Mutational analysis of a minibinder against Cetobacterium acylphosphatase

The target was acylphosphatase from Cetobacterium, with the sequence: MKTYHFIIKGEVQGVGYRITAYLNATRLGITGSVKNLSNDNVEVFAQGDEKIIDNFKKYLKIGSSMSRVSEIDEDILDKPEFKDFQVIY

The starting design was a 94-residue minibinder, with the sequence: SEKINLTEEEKQQVFDIVFEKFKELLYVLKKNLNNPKVQQIVAKKMFDLFFLVRFLYIKGVFTGDTIDKLYLKVYLKGKGLDPEVADFFIKNLR

A model of the two together, with the target as the first chain:
Amino acid sequence: MKTYHFIIKGEVQGVGYRITAYLNATRLGITGSVKNLSNDNVEVFAQGDEKIIDNFKKYLKIGSSMSRVSEIDEDILDKPEFKDFQVIY
Amino acid sequence: SEKINLTEEEKQQVFDIVFEKFKELLYVLKKNLNNPKVQQIVAKKMFDLFFLVRFLYIKGVFTGDTIDKLYLKVYLKGKGLDPEVADFFIKNLR
Repeated sequence: MKTYHFIIKGEVQGVGYRITAYLNATRLGITGSVKNLSNDNVEVFAQGDEKIIDNFKKYLKIGSSMSRVSEIDEDILDKPEFKDFQVIY
Repeated sequence: SEKINLTEEEKQQVFDIVFEKFKELLYVLKKNLNNPKVQQIVAKKMFDLFFLVRFLYIKGVFTGDTIDKLYLKVYLKGKGLDPEVADFFIKNLR
């Protein structure tokens, strides 16, 4: 299934970024996951309609009030269907 | 930087205190949804709590997972009061 893969760079851990992404994705009907990486980045997988994904990307760039997003790397890959959007701990 | 060394029980007490502070703001907001001046005051106080949560993270009192659980709990409490309260919280969280 067409899956968007985002690597979020900047001051993005310990600032409520994951839960902000979760809440925005859930309200938009996007499925996928978000997790903190060991290299201080955040990884997002997202499945959804292209127009809805475009809106989600705007939210990912804004982040949370305490975050600072410096860069988002985007790729498209094939993954099994996600049933919901999950925060991976 | 220096960490604050608390027991798990003390960390939970801090979590509960911070959640109660957010909850107080949600109640004020619920009672004042049509008052822009009160909303601005609530937003400013909410930012103060976001800074406190960041400080607790830096000092090792909260983990990133704790922060996610706290903010989800605040969001769900707001939603139970009124969808507009939850929307206000999410708007200021971003």

All structures and effects on binding below were computed rather than measured, and are at best plausible estimates.

In the first step, the Ile90→Val, Leu93→Ile variant of the binder was predicted to lose affinity relative to the starting design, which remained the incumbent. In the binder's fourth helix, Ile90 had rested against target Leu23, while Leu93 had hydrogen-bonded through its backbone to target Ser65. Although both mutations preserved hydrophobic character, the variant could not be placed reliably on the target, so its new contacts were unknown.

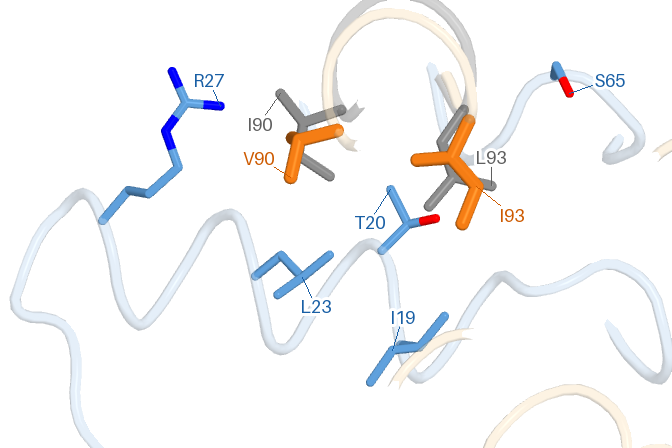
Binder mutations Ile90→Val and Leu93→Ile near target Thr20, Leu23 and Ser65, with old side chains in gray, new ones in orange and target residues in blue. Here and below, any dashes link polar atoms that lie close in one sampled model; the discussion ignores those that don't recur across predictions.

The second step concerned Gly64→Trp and Leu93→Gln, which were predicted to hurt binding. Gly64, in the binder's third helix, had only grazed target Arg18, and Leu93 had supplied the backbone link to target Ser65. No dependable bound arrangement emerged. A bulky indole at position 64 or a polar amide at 93 might have fitted poorly, but their effects could not be separated.

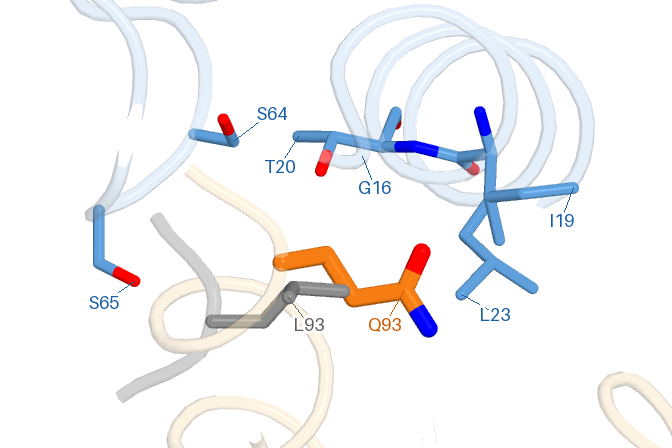
Binder mutation Leu93→Gln among target Ile19, Thr20, Leu23 and Ser65.

Consider next Phe47→Tyr with Phe51→Leu, which worsened modelled binding. Both phenylalanines, in the binder's second helix, had lain against target Met66, with Phe47 also meeting target Ser65. Aromatic rings pack well around methionine, and losing the ring at 51 may have mattered, although the variant's placement was too uncertain to show this.

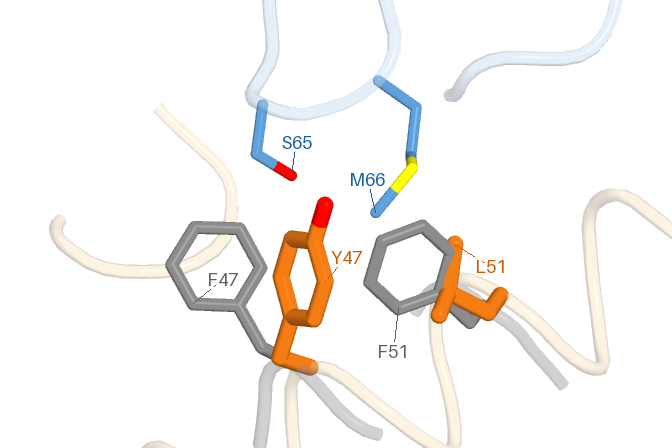
Binder mutations Phe47→Tyr and Phe51→Leu beside target Ser65 and Met66.

Asp68→Ser and Tyr75→Arg were evaluated in the fourth step, and the prediction was unfavorable. In the binder's third helix, Asp68 had formed a salt bridge with target Arg18 and touched target Ile19 and Tyr89, while Tyr75 had covered target Leu23. The new complex was poorly defined, but serine cannot supply the negative charge, and arginine would plausibly suit a leucine surface less well than an aromatic ring.

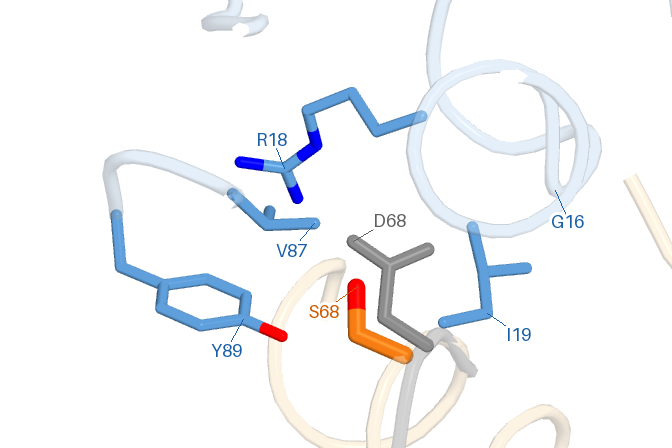
Binder mutation Asp68→Ser, overlaid on the incumbent's pose, with target Arg18, Ile19 and Tyr89.

The Asp65→Leu, Tyr75→Glu variant of the fifth step was expected to lose affinity. Binder Asp65, also in the third helix, had paired with target Arg18 and leaned on target Tyr89. The mutations removed that charge and put a carboxylate where a ring had met target Leu23. Either change could have been costly, and no trustworthy geometry was available to distinguish them.

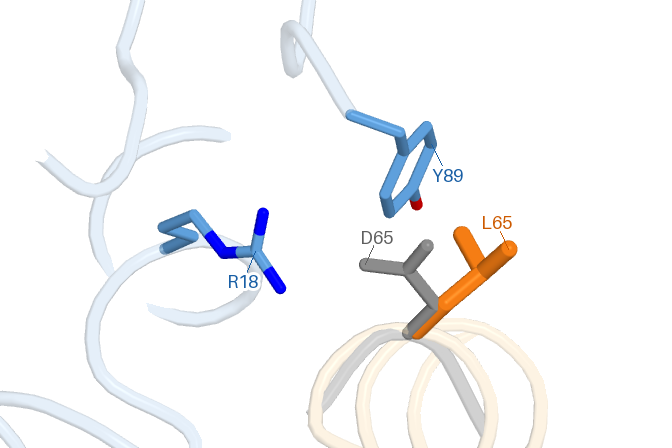
Binder mutation Asp65→Leu, overlaid on the incumbent's pose, with target Arg18 and Tyr89.

The sixth step brought Tyr57→Gln and Asn92→Tyr, which weakened predicted binding. Tyr57, in the binder's second helix, had lain over target Gly14, whereas Asn92, in the fourth, had scarcely reached target Ser65. Glycine leaves the backbone exposed to a flat ring, and glutamine may have covered it less well. This remained conjecture, since the variant's position on the target was unresolved.

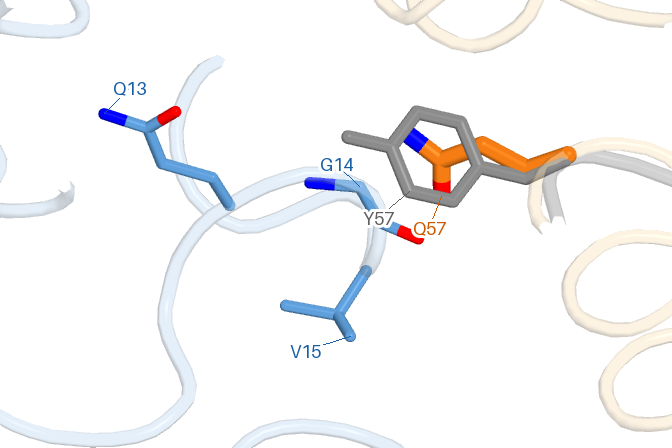
Binder mutation Tyr57→Gln, overlaid on the incumbent's pose, with target Gln13, Gly14 and Val15.

Consider then Phe50→Tyr with Leu93→Tyr, which lowered the computed affinity. Phe50, in the binder's second helix, had contacted target Met66, and binder Leu93 had sat close enough to target Ser65 for their backbones to bond. A larger side chain at 93 might have hindered that approach, though the variant gave no convincing complex and the added hydroxyl at 50 could also have contributed.

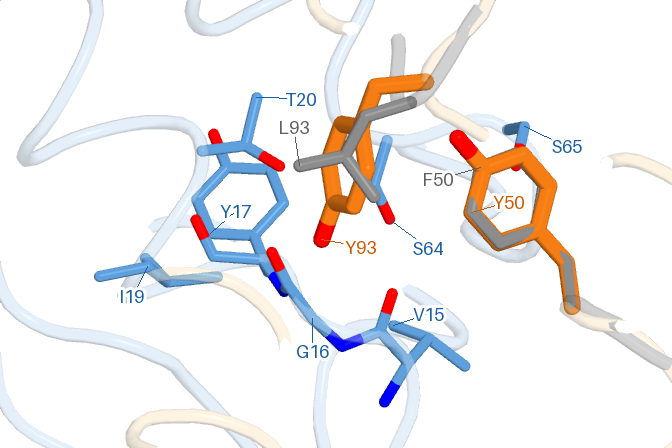
Binder mutations Phe50→Tyr and Leu93→Tyr, overlaid on the incumbent's pose, with target Val15, Ile19, Thr20 and Ser65.

Tyr57→Arg and Leu93→Tyr were assessed in the eighth step, and the computed verdict was unfavorable. They altered the binder residues that had met target Gly14 and Ser65, respectively, and the resulting contacts could not be established. Tyrosine at 93 had now appeared in two weaker variants, which cast suspicion on it without isolating its effect.

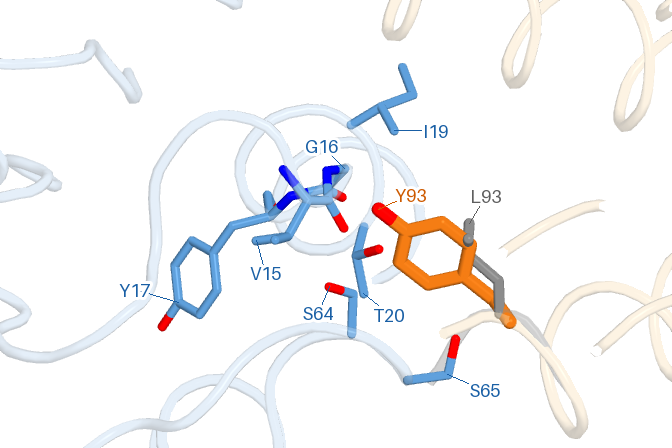
Binder mutation Leu93→Tyr, overlaid on the incumbent's pose, with target Gly16, Tyr17, Thr20 and Ser65.

In the ninth step, the Phe50→Arg, Asp65→Ala variant was predicted to lose affinity, leaving the starting design as the incumbent. The binder gave up both an aromatic neighbour of target Met66 and an acidic partner of target Arg18. Its binding mode was uncertain, but weakening two separate patches offered a reasonable explanation.

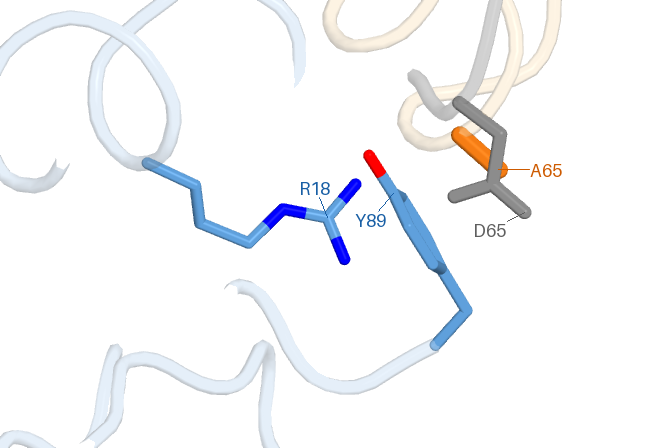
Binder mutation Asp65→Ala beside target Arg18 and Tyr89.

The tenth step concerned Gly64→Asp and Ile90→Leu, which helped predicted binding greatly. Where glycine had only skimmed target Arg18, binder Asp64 lay against target Gln13 and hydrogen-bonded to target Asn36 and the backbone of target Gly14. Binder Leu90 kept the contact with target Leu23 and also reached target Arg27. A short carboxylate apparently suited the hydrogen-bond donors of these loops, while leucine, branching farther from the backbone than isoleucine, may have fitted the target helix better. Neither mutation could be credited alone, and both were carried forward in the new incumbent.

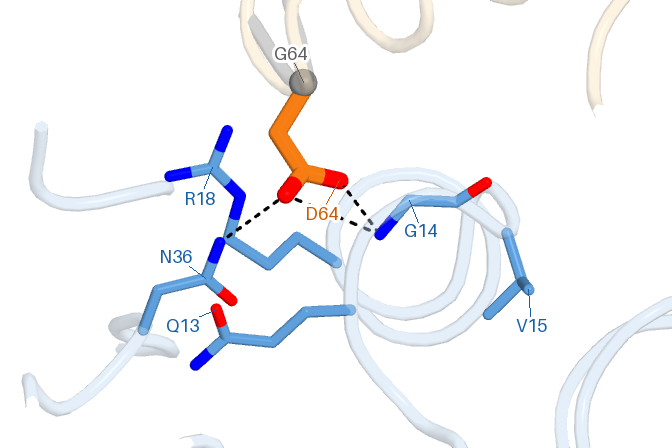
Binder mutation Gly64→Asp with target Gln13, Gly14, Arg18 and Asn36.

Consider, on this background, Phe51→Leu with Asp68→Asn, which sharply worsened modelled binding. Binder Phe51 had touched target Met66, and binder Asp68 had met target Ile19 while forming its salt bridge with target Arg18. The variant had no reliable placement. Asparagine keeps the approximate shape of aspartate without its charge, suggesting a role for the salt bridge, but Phe51→Leu had also featured in the loss at the third step.

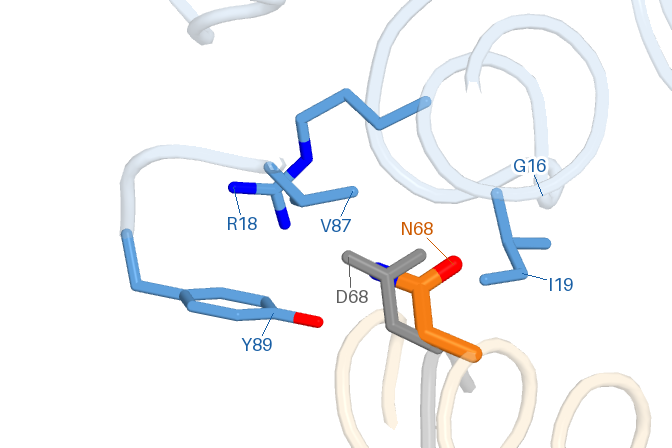
Binder mutation Asp68→Asn with target Arg18, Ile19 and Tyr89.

Tyr57→Thr and Asp64→Thr were evaluated in the twelfth step, and the prediction was strongly unfavorable. Binder Thr57 hardly reached target Gly14, and Thr64 touched that glycine without reproducing the aspartate's hydrogen bonds. Elsewhere, binder Arg54 lost its bond to the backbone of target Gln13, and binder Phe51 and Leu72 parted from target Met66 and Ile19, respectively. A poorer grip on the loop thus seemed to loosen the wider interface.

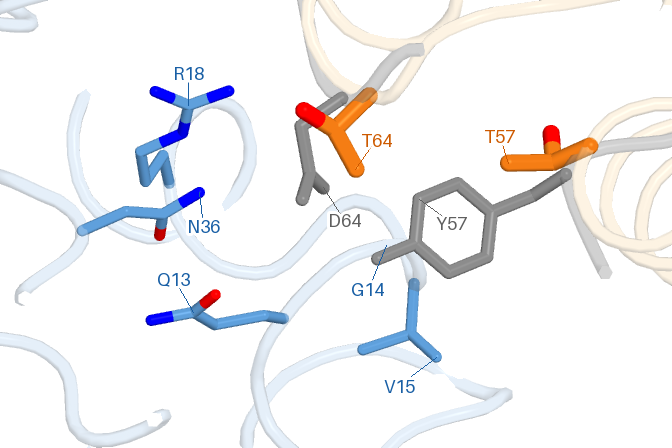
Binder mutations Tyr57→Thr and Asp64→Thr with target Gln13, Gly14 and Asn36.

The Phe88→Ile, Arg94→Gln variant of the thirteenth step was predicted to gain affinity. The binder's terminal Arg94 had both rested on and hydrogen-bonded to target Tyr59; Gln94 retained the packing but bonded to target Asn24 instead. A shorter, neutral amide may have suited this site better. Position 88, in the binder's fourth helix, made no persistent target contact before or after, although an indirect contribution could not be excluded. Both mutations passed into the incumbent.

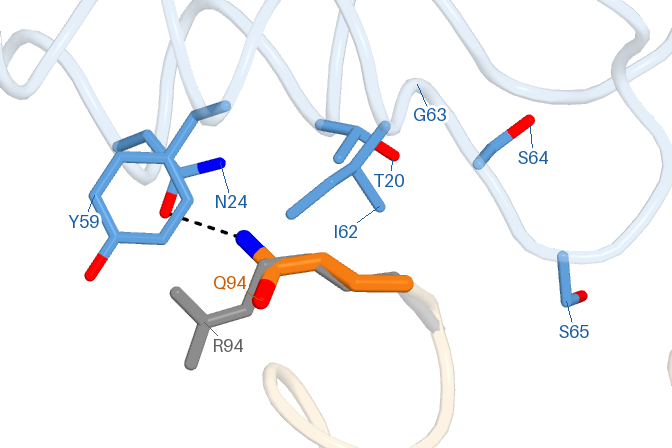
Binder mutation Arg94→Gln with target Thr20, Asn24 and Tyr59.

The fourteenth step brought Asp64→Tyr and Gln94→Asn, which were computed to hurt binding severely. Binder Asn94 preserved the contacts with target Asn24 and Tyr59. Binder Tyr64 lay over target Gln13 and Gly14 and bonded to the former, but lost the hydrogen bonds to target Gly14 and Asn36. Binder Arg54 also left target Val15 and the backbone of target Gln13 and Gly14, bonding to that of target Met66 instead. These changes pointed to disruption by the bulky ring, without proving it.

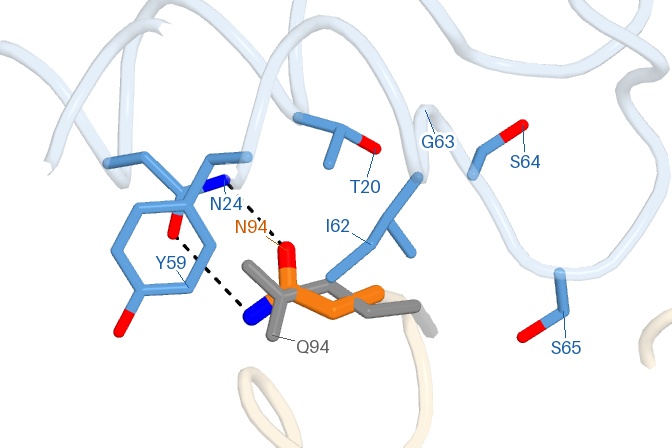
Binder mutation Gln94→Asn with target Thr20, Asn24 and Tyr59.

Consider next Phe50→Leu with Tyr57→Arg, which greatly reduced the expected affinity. Binder Phe50 had fitted against target Ser65 and Met66, which the smaller leucine merely brushed. Binder Arg57 still covered target Gly14, but binder Arg54 lost its bond to the backbone of target Gln13, and binder Leu93 lost contact with target Thr20. One or both rings presumably helped to seat the binder.

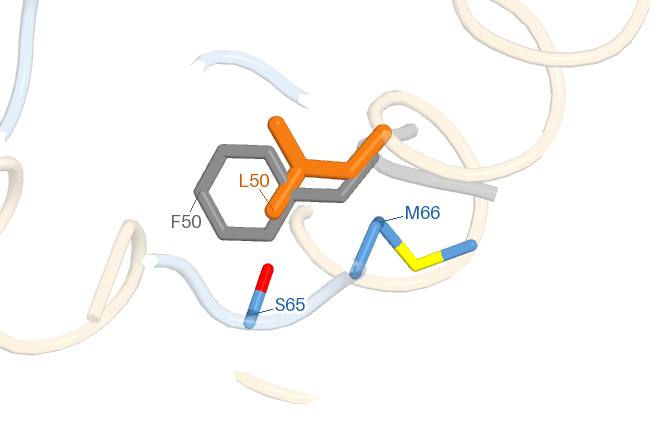
Binder mutation Phe50→Leu beside target Ser65 and Met66.

Leu90→Val and Gln94→Val were assessed in the sixteenth step, and the modelled effect was highly unfavorable. Binder Val90 no longer reached target Arg27 and made only glancing contact with target Leu23. Binder Val94, whose side chain cannot hydrogen-bond, lost the link to target Asn24 and only grazed target Tyr59 and nearby residues. Valine appeared too short at both sites, and a new contact between binder Tyr57 and target Gln13 did not compensate.

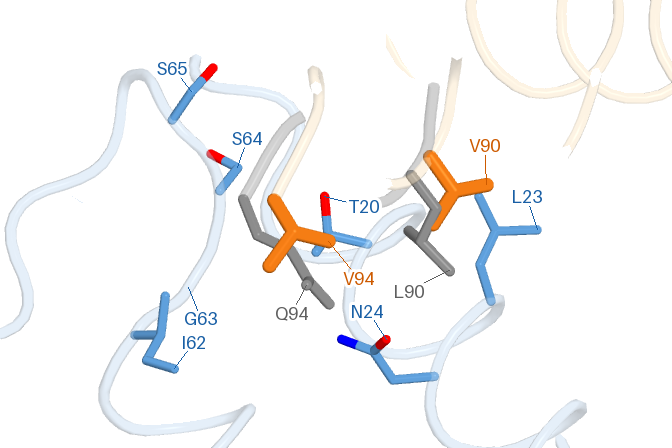
Binder mutations Leu90→Val and Gln94→Val with target Thr20, Leu23, Asn24 and Ile62.

In the seventeenth step, the Phe47→Gln, Phe50→Arg variant was predicted to lose affinity. Binder Gln47 retained little contact with target Met66, while binder Arg50 exchanged packing against target Ser65 and Met66 for a hydrogen bond to the serine. Binder Arg54 and Leu93 also lost their packing against target Met66 and Thr20, respectively. The polar bond was apparently a poor substitute for enclosing the methionine.

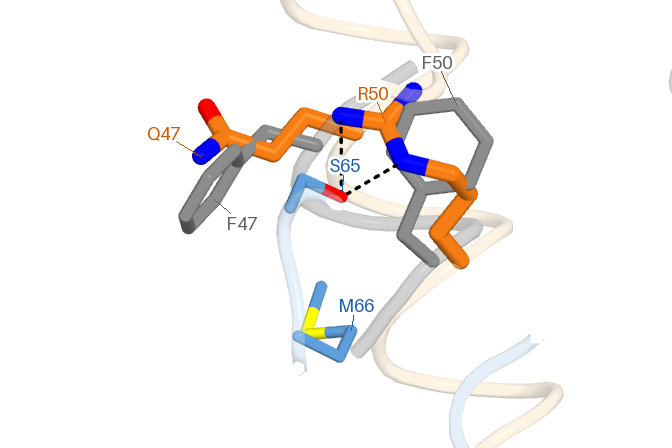
Binder mutations Phe47→Gln and Phe50→Arg beside target Ser65 and Met66.

The eighteenth step concerned Phe47→Lys and Asn92→Gln, which left predicted binding about the same and did not displace the incumbent. Binder Lys47 maintained contact with target Met66, probably through its long aliphatic stem, and added a hydrogen bond to target Ser65, although binder Arg54 lost contact with the methionine. Binder Gln92, like the asparagine before it, scarcely met target Ser65. A ring at 47 therefore seemed dispensable while Phe50 and Phe51 were present.

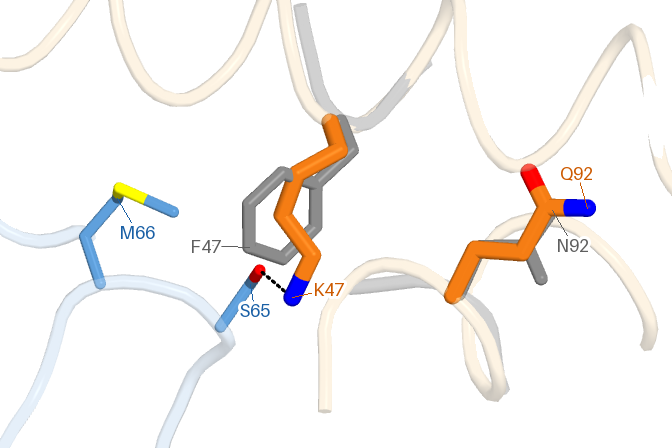
Binder mutations Phe47→Lys and Asn92→Gln beside target Ser65 and Met66.

The best design overall was that of the thirteenth step, carrying Gly64→Asp, Phe88→Ile, Ile90→Leu and Arg94→Gln. It was predicted to bind far better than the starting design, through a confidently modelled interface that also included a salt bridge between binder Asp87 and target Arg27. Its sequence was: SEKINLTEEEKQQVFDIVFEKFKELLYVLKKNLNNPKVQQIVAKKMFDLFFLVRFLYIKGVFTDDTIDKLYLKVYLKGKGLDPEVADIFLKNLQ

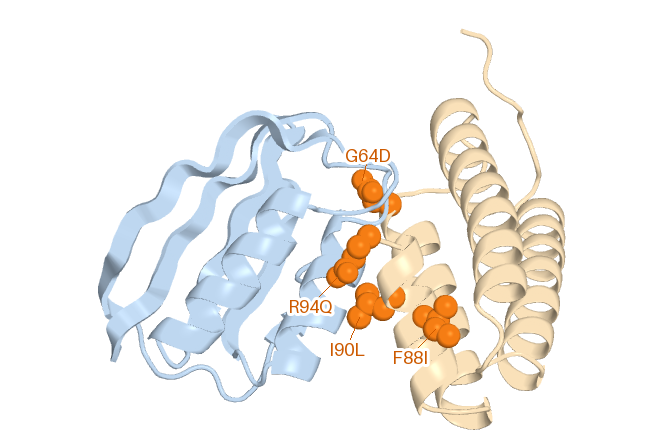
The whole final complex, with the target in pale blue, the binder in pale orange and the side chains that differ from the starting design as orange spheres.

Taken together, the predictions favored a binder that met the target's Gln13 to Gly16 loop with both hydrogen bonds and close packing. Binder Arg54 and a short, acidic Asp64 engaged the loop backbone, with Asp64 also reaching target Asn36, while binder Tyr57, Ile67 and Tyr71 covered the glycines. Carboxylates were favored at binder positions 65 and 68, opposite target Arg18, and phenylalanines at 50 and 51, around target Met66, whereas position 47 also tolerated lysine. Along the target helix bearing Ile19, Thr20 and Leu23, the preferred binder offered Leu72, Tyr75, Leu90 and Leu93, the last also bonding through its backbone to target Ser65. Glutamine at 94 spanned target Asn24 and Tyr59.

Because mutations came in pairs, each positional preference remained an inference. Within that limit, the predictions argued against removing the acids facing target Arg18, replacing the binder's aromatic residues at 50, 51, 57 or 75, placing threonine or a bulky ring at 64, shortening 90 or 94 to valine, and substituting Leu93.